Nanobody variants against the lysine N-acyltransferase MbtK

The nanobody covered a largely acidic surface of MbtK, a lysine N-acyltransferase from Actinomycetes, made up of a charged helix and neighbouring strands and loops bearing aspartates and tryptophans. All structures and binding effects described here were computed, not measured.

Target sequence: MEAPLRLRLRRSHRSDAETIAAWLGREEVHRWWGGAPVPLEEVVEKYTGDRLPEVAVYVVETAGRPVGLIQAWQDDGCGLDMFIAADEQGAGVGPAAARALAEDLTARGWRDLTVDPAVDNVRAVRAWRRAGFAPTGERGVDEGHETRLMVFVPGSGGHPTARAGCPAD

Starting nanobody: QLQLVESGGGLVQPGGSLRLSCEASGFTFSRFLMYWYRQAPGKQRELVAFITTGGSTYYADSVKGRFTISRDNAKNTVYLQMNSLRPEDTAIYYCAKDGPRKPSGALYWGKGTPVTVSS

In silico complex, binder last:
Amino acid sequence: MEAPLRLRLRRSHRSDAETIAAWLGREEVHRWWGGAPVPLEEVVEKYTGDRLPEVAVYVVETAGRPVGLIQAWQDDGCGLDMFIAADEQGAGVGPAAARALAEDLTARGWRDLTVDPAVDNVRAVRAWRRAGFAPTGERGVDEGHETRLMVFVPGSGGHPTARAGCPAD
Amino acid sequence: QLQLVESGGGLVQPGGSLRLSCEASGFTFSRFLMYWYRQAPGKQRELVAFITTGGSTYYADSVKGRFTISRDNAKNTVYLQMNSLRPEDTAIYYCAKDGPRKPSGALYWGKGTPVTVSS
């Protein structure tokens, strides 16, 4: 009877701005999130509350303690971005948070959720696989880094083509 | 089609001024943060300034007090007024637009406008 991670995803708000900026001030985090610390003004604009057209931003908590950020975006497709605070990495929080949000979004009718980590970000690629994302075989380039397109494979798998009452028609 | 077109660069003496412009098209300009970045030869591209949708501004420490970013939403244009220019300001200056994803090079970039500051 080992206790779970006590994972919670809560919406971000303005009171999170300094915490998020401090997380992004660590090289271990910002090297995969724009390559530099993120100024507080940008954090307020982009990472506290929802950002239109369609970005929902969550703080990842374990046992009531904030440990990372995950966001769902929707534009010409949809997907996730995530980081875990440098001192909280390696405890399985990332895969758990990603799975929880991906499953919630799928239950709410989102389809074909994608992520495109850099192939040399081995921790991120492993975390997304553990969360239920699978490589599609597609590769890209993003600011000189080769990337790997991965898509979420839902745990209930496989309602093949017809989905009665989902989303609520 | 999304386009960002920078202009206004050139050769200037130290202490001089330049005003850069970036005309945008193909998106609803007023809904996005706009950035100026610069890249000196042999160096990584660095953030110079940005302006939010609400008009709040940010400046890198190296340019604070000398550069002013502004936007004109009616003209879909962002500006960078550069005063008291120094040789270390020599770079190609790029206008950029944010997007809904993390900033891992997903910014849309213009072609850039070169600025050379030399005596």

Residues are numbered sequentially along each chain, not by an antibody scheme. In the starting model, the binder's CDR1 and CDR2 lay against target Pro39 and the helix carrying Glu41, Glu42, Glu45 and Lys46. CDR3 ran from target Arg51 past Trp73, Asp81 and Trp33 to Asp142 and Glu143. Each variant was built on the running best, initially this design.

1. P100V and K102I altered CDR3. Binder Pro100 had rested on target Asp75 with a backbone hydrogen bond to Arg51, while binder Lys102 lay against target Trp33 and Asp81. My read on the predictions: probably no real difference in affinity, so the starting design stayed. Val100 reached target Val55 and bonded through its backbone to Gln71, and Ile102 kept the lysine's contacts. Binder Pro103 lost its packing, perhaps offsetting any gain.

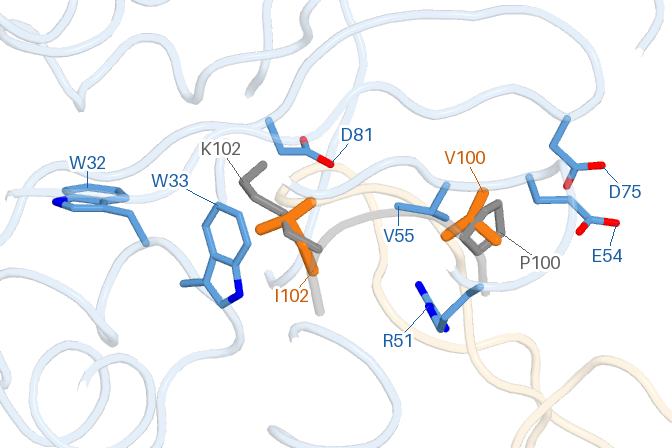
P100V and K102I near target Trp33, Val55, Asp75 and Asp81, with old side chains gray, new ones orange and target residues blue. Here and below, any dashes link polar atoms that lie close in one sampled model; the discussion ignores those that don't recur across predictions.

2. D98S, R101G and S104A replaced CDR3 residues that had, respectively, formed a salt bridge with target Arg51, leaned on Trp73 and hydrogen-bonded to Asp142. Note: these substitutions were expected to weaken the complex greatly, and were dropped. The variant could not be placed reliably on the target. Removing these interactions together was plausibly too costly, though no single substitution could be blamed.

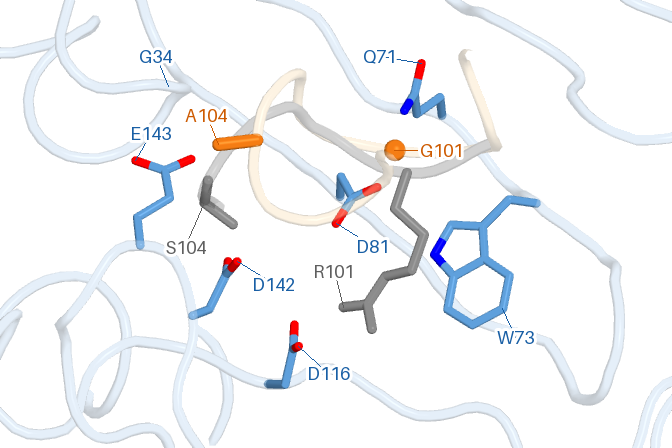
R101G and S104A with target Trp73, Asp81, Asp116 and Asp142.

3. Y58H, P100V and P103G came next. Binder Tyr58 had touched target Pro39, binder Pro100 had met target Arg51 and Asp75, and binder Pro103 had sat on target Trp33 and Gly34. Introduced into the binder, the set gave an improved predicted affinity and became the running best. His58 added a hydrogen bond to target Glu41. Val100 nestled among target Glu54, Val55, Trp73 and Asp75, its backbone bonding to Gln71. Gly103 made only light contact, but binder Lys102 gained a salt bridge to target Asp142. Shedding both prolines may have let CDR3 settle more closely.

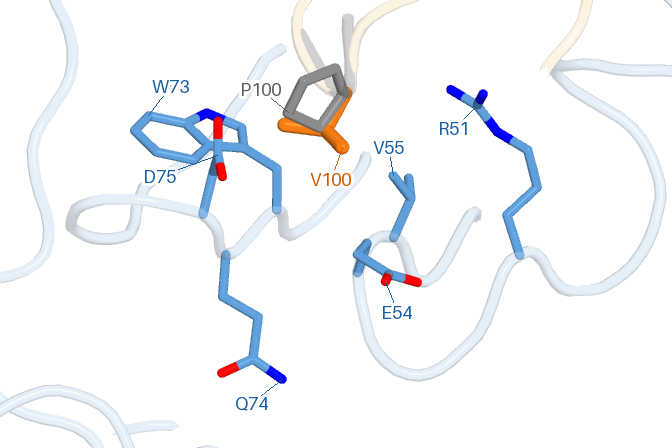
P100V among target Glu54, Val55, Trp73 and Asp75.

4. L33H, K102H and Y108I changed binder Leu33, which had lain on target Glu42 and Glu45; binder Lys102, which engaged target Trp33, Asp81 and Asp142; and binder Tyr108, hydrogen-bonded to target Asp75. Our model estimated that they sharply diminished binding, and none was kept. No dependable arrangement emerged to explain this, although a mostly neutral histidine would be a poor salt-bridge partner.

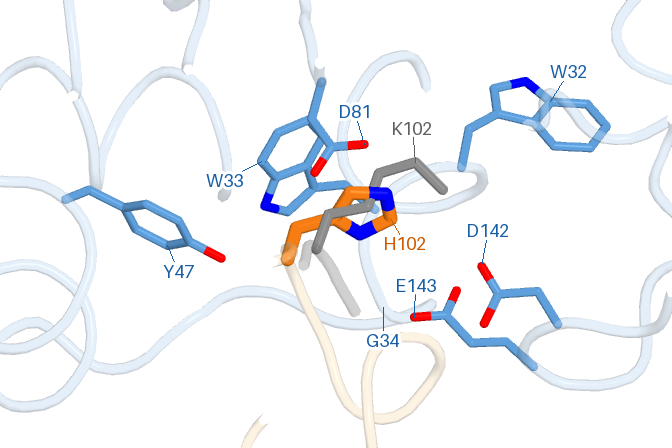
K102H with target Trp33, Asp81 and Asp142.

5. T53S, H58Y and A106V were combined. Binder Thr53 had bonded to and packed against target Glu45, binder His58 had contacted target Pro39 and Glu41, and binder Ala106 had no regular partner. Looking at this variant, the predicted binding verdict was neutral, and the running best stood. Ser53 held target Glu45 through both backbone and hydroxyl, suggesting that the threonine methyl was dispensable. Tyr58 lost the bond to target Glu41, while binder Lys102 gained a salt bridge to target Asp81.

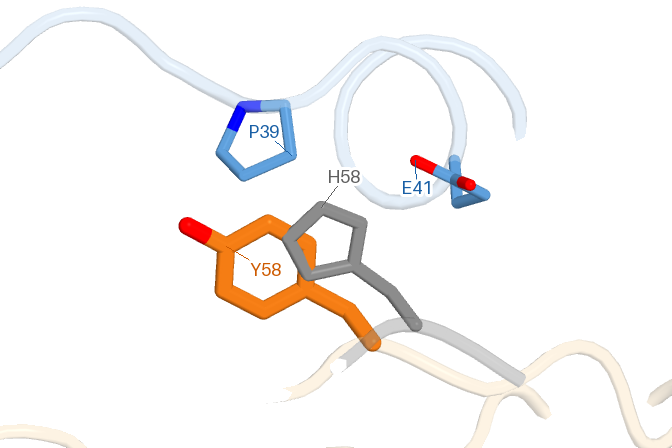
H58Y beside target Pro39 and Glu41.

6. F50L, G99W and Y108H replaced binder Phe50, which had covered target Pro39, Glu41 and Glu42, and binder Gly99 and Tyr108, hydrogen-bonded to target Arg51 and Asp75 respectively. Relative to the running best, they made the modelled interaction neither stronger nor weaker, and were not retained. Leu50 still covered target Pro39 and Glu42, Trp99 only grazed the surface, and His108 had no lasting contact. Binder Val100 also lost target Gln71 and Trp73. The contacts did not explain why these losses were tolerated.

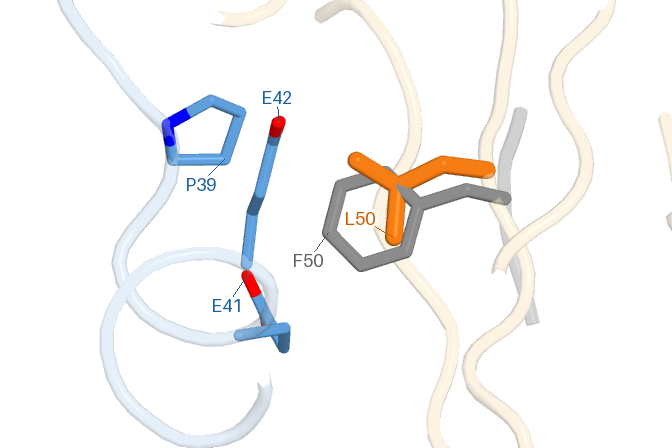
F50L against target Pro39, Glu41 and Glu42.

7. G99V, S104G and Y108I changed CDR3 residues that had hydrogen-bonded to target Arg51, Glu143 and Asp75, respectively. My read on this set: probably a loss in predicted affinity, so it was set aside. The binder shifted, leaving Val99 and Ile108 without stable partners and Gly104 skimming the surface. Binder Gly103 gained a bond to target Asp81, but binder Arg31 and Val100 lost theirs to target Leu52 and Gln71. The cost therefore seemed spread across the interface.

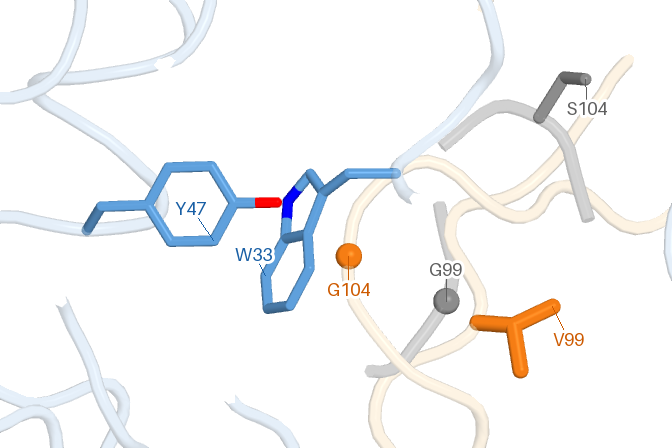
S104G and G99V near target Trp33 and Tyr47, with the old binder laid onto the new pose.

8. R31F, V100M and Y108H followed. Binder Arg31 had paired with target Glu54 and bonded to the Leu52 backbone, binder Val100 had occupied the patch around target Val55 and Trp73, and binder Tyr108 had bonded to target Asp75. Note: the variant was expected to weaken the complex, and was discarded. Phe31 merely brushed target Leu52, while Met100 lay toward target Arg51, Leu52 and Pro53 without the Gln71 bond. Binder Lys102 also lost its bridge to target Asp142. The new packing apparently could not replace the polar contacts.

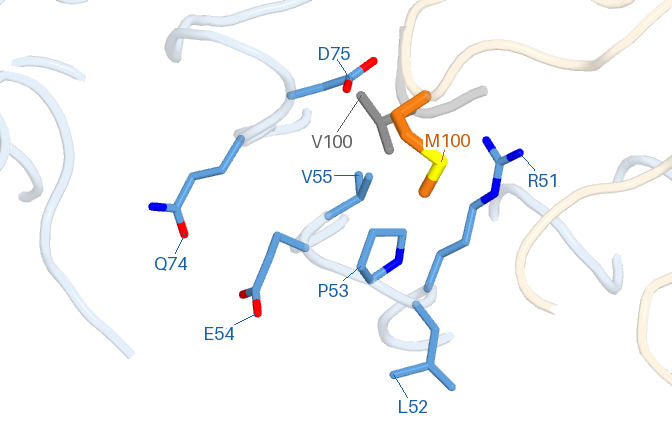
V100M with target Arg51, Leu52, Pro53, Val55 and Asp75.

9. L33F, D98G and S104Y altered binder Leu33 on the target helix, binder Asp98, salt-bridged to target Lys46 and Arg51, and binder Ser104, bonded to target Glu143. Introduced together, they gave a severely compromised computed affinity and were rejected. The model offered no trustworthy placement. Loss of the aspartate's charge and crowding by the new rings were both possible causes.

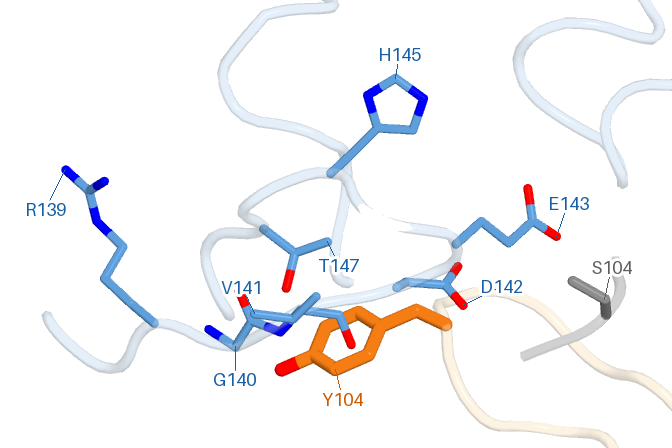
S104Y near target Asp142 and Glu143, with the variant laid onto the earlier design's pose.

10. H58Y, D98G and K102I replaced the binder histidine bonded to target Glu41, the aspartate bridging target Lys46 and Arg51, and the lysine paired with target Asp142. Our model estimated that they diminished binding, so the running best was unchanged. Tyr58 and Ile102 preserved the local packing and Gly98 made no consistent contact. Binder Ser104 gained a backbone bond to target Asp142, but the missing charge pairs probably mattered more.

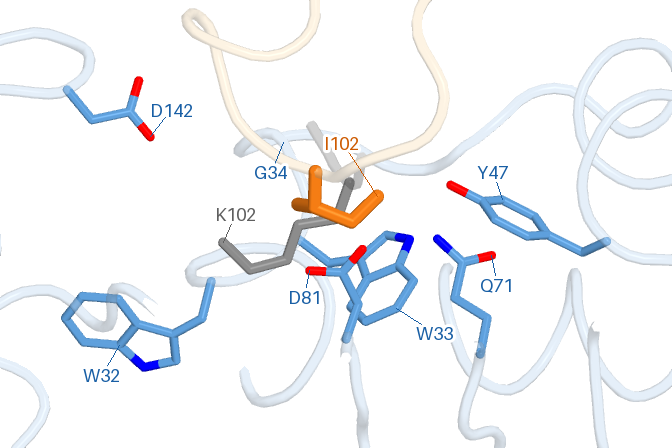
K102I with target Trp33, Asp81 and Asp142.

11. T53S and S104R changed binder residues that had hydrogen-bonded to target Glu45 and Glu143, respectively. Looking at the pair, the predicted binding verdict was favorable, and both entered the running best. Ser53 kept hold of target Glu45, and Arg104 formed a salt bridge with target Glu42. Since T53S had also appeared in neutral variant 5, a long cationic side chain on this acidic surface seemed the likelier contributor, though neither substitution was tested alone.

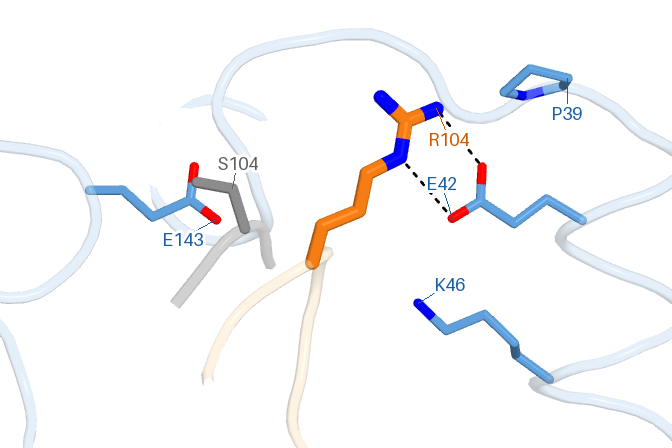
S104R with target Glu42, Lys46 and Glu143.

12. F32Y, L33I and K102G were tried together. Binder Phe32 had grazed target Glu45, binder Leu33 had packed against target Glu42 and Glu45, and binder Lys102 by now bridged target Asp116 and Asp142. Relative to the running best, the substitutions made the predicted interaction weaker and were left behind. Tyr32 brushed target Arg51, Ile33 lay on target Glu45 and Lys46, and Gly102 bonded to target Tyr47. Binder Val100 lost target Val55 and Gln71. Altered seating on the helix, together with the lost bridges, may have been responsible.

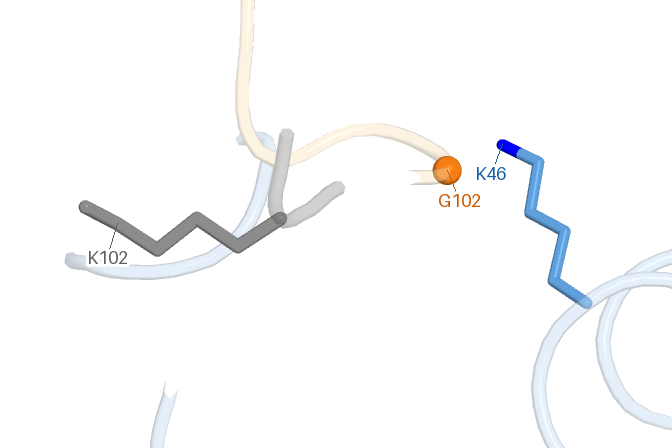
K102G and target Lys46, with the old binder laid onto the new pose.

13. G54K, K102G and L107D changed binder Gly54, in light contact with target Glu45; binder Lys102, bridged to target Asp116 and Asp142; and binder Leu107, which had no regular partner. My read on the predictions: probably a gain in affinity, and all three were carried forward. Gly102 kept the backbone bond to target Asp81, and binder Gly103 bonded to target Gly34. Binder Arg104 left target Glu42 to pair with Asp116 and Asp142. This takeover may explain why losing the lysine was tolerated here, given the result of variant 12. Lys54 hardly touched the target, and Asp107 sat near the like-charged target Asp75, so neither showed an obvious benefit.

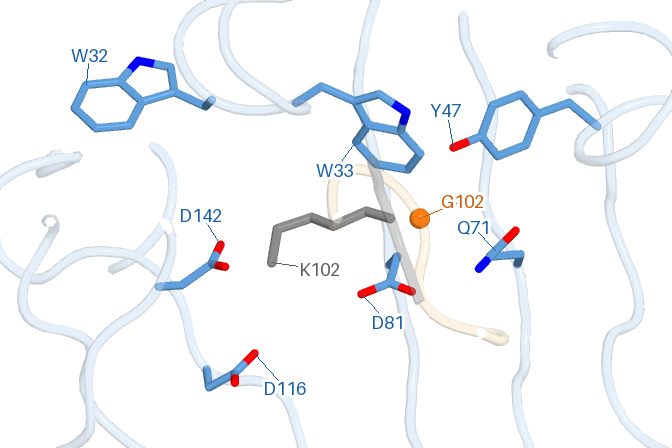
K102G among target Trp33, Asp81, Asp116 and Asp142.

14. L33K, Y35Q and T52N altered the face against the target helix. Binder Leu33 and Thr52 had packed along its glutamates, and binder Tyr35 had hydrogen-bonded to target Glu42. Note: this set was expected to weaken the complex, and was not adopted. Lys33 made only glancing contact, Gln35 disengaged, and Asn52 bonded to target Glu41. Binder Phe50 lost target Pro39 and Glu41, and target Glu54 traded binder Arg31 for Thr28. Despite its acidity, the helix seemed to favor close packing over added charge.

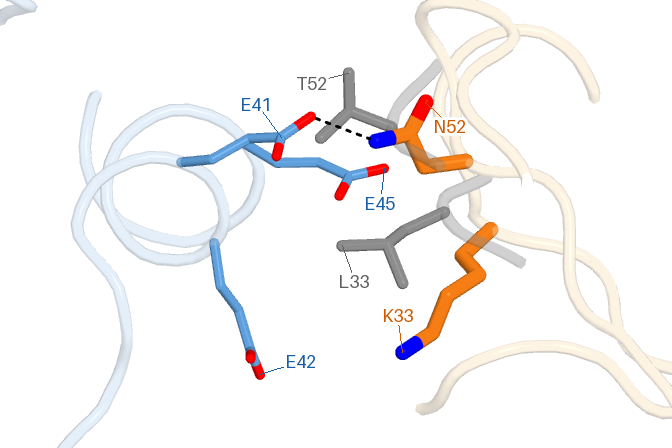
L33K and T52N facing target Glu41, Glu42 and Glu45.

15. D98G and G102I replaced the binder aspartate bridging target Lys46 and Arg51 and the glycine bonded to target Asp81. Introduced into the binder, they left the predicted affinity badly compromised and were dropped. Gly98 had no lasting partner. Ile102 pressed on target Trp33 and Asp81 without the backbone bond, and binder Gly103 lost its bond to target Tyr47. The missing salt bridges, compounded by a disturbed loop, were the likely cause.

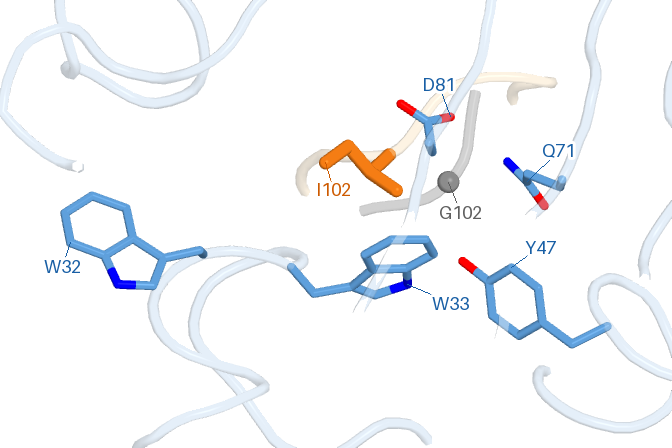
G102I with target Trp33, Tyr47 and Asp81.

The overall best was variant 13, predicted to bind far better than the start. It carried T53S, G54K, Y58H, P100V, K102G, P103G, S104R and L107D.

Final nanobody: QLQLVESGGGLVQPGGSLRLSCEASGFTFSRFLMYWYRQAPGKQRELVAFITSKGSTHYADSVKGRFTISRDNAKNTVYLQMNSLRPEDTAIYYCAKDGVRGGRGADYWGKGTPVTVSS

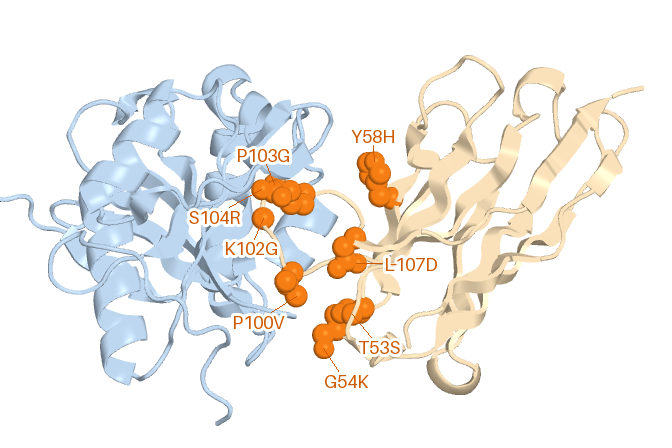
The whole final complex, with the target pale blue, the binder pale orange and side chains that differ from the start as orange spheres.

Against MbtK, the predictions favored a CDR3 that matched the local charges. Binder Asp98 paired with target Lys46 and Arg51, while binder Arg101 and Arg104 served the acidic cluster of target Asp81, Asp116 and Asp142. Between them, a compact hydrophobic Val100 fitted against target Val55 and Trp73. Glycines at binder positions 102 and 103 supplied backbone hydrogen bonds, with the arginines providing the charge.

Along the target helix and Pro39, the favored binder had packing residues at Leu33, Phe50, Thr52 and His58, and hydroxyls at positions 35 and 53 for target Glu42 and Glu45. Binder Arg31 held target Glu54 nearby.

The predictions argued most consistently against replacing binder Asp98 or Leu33: every variant that did so fared worse, although always alongside other substitutions. They also discouraged trading salt bridges for hydrophobic bulk, and showed that a substitution such as K102G had to be judged together with the changes around it.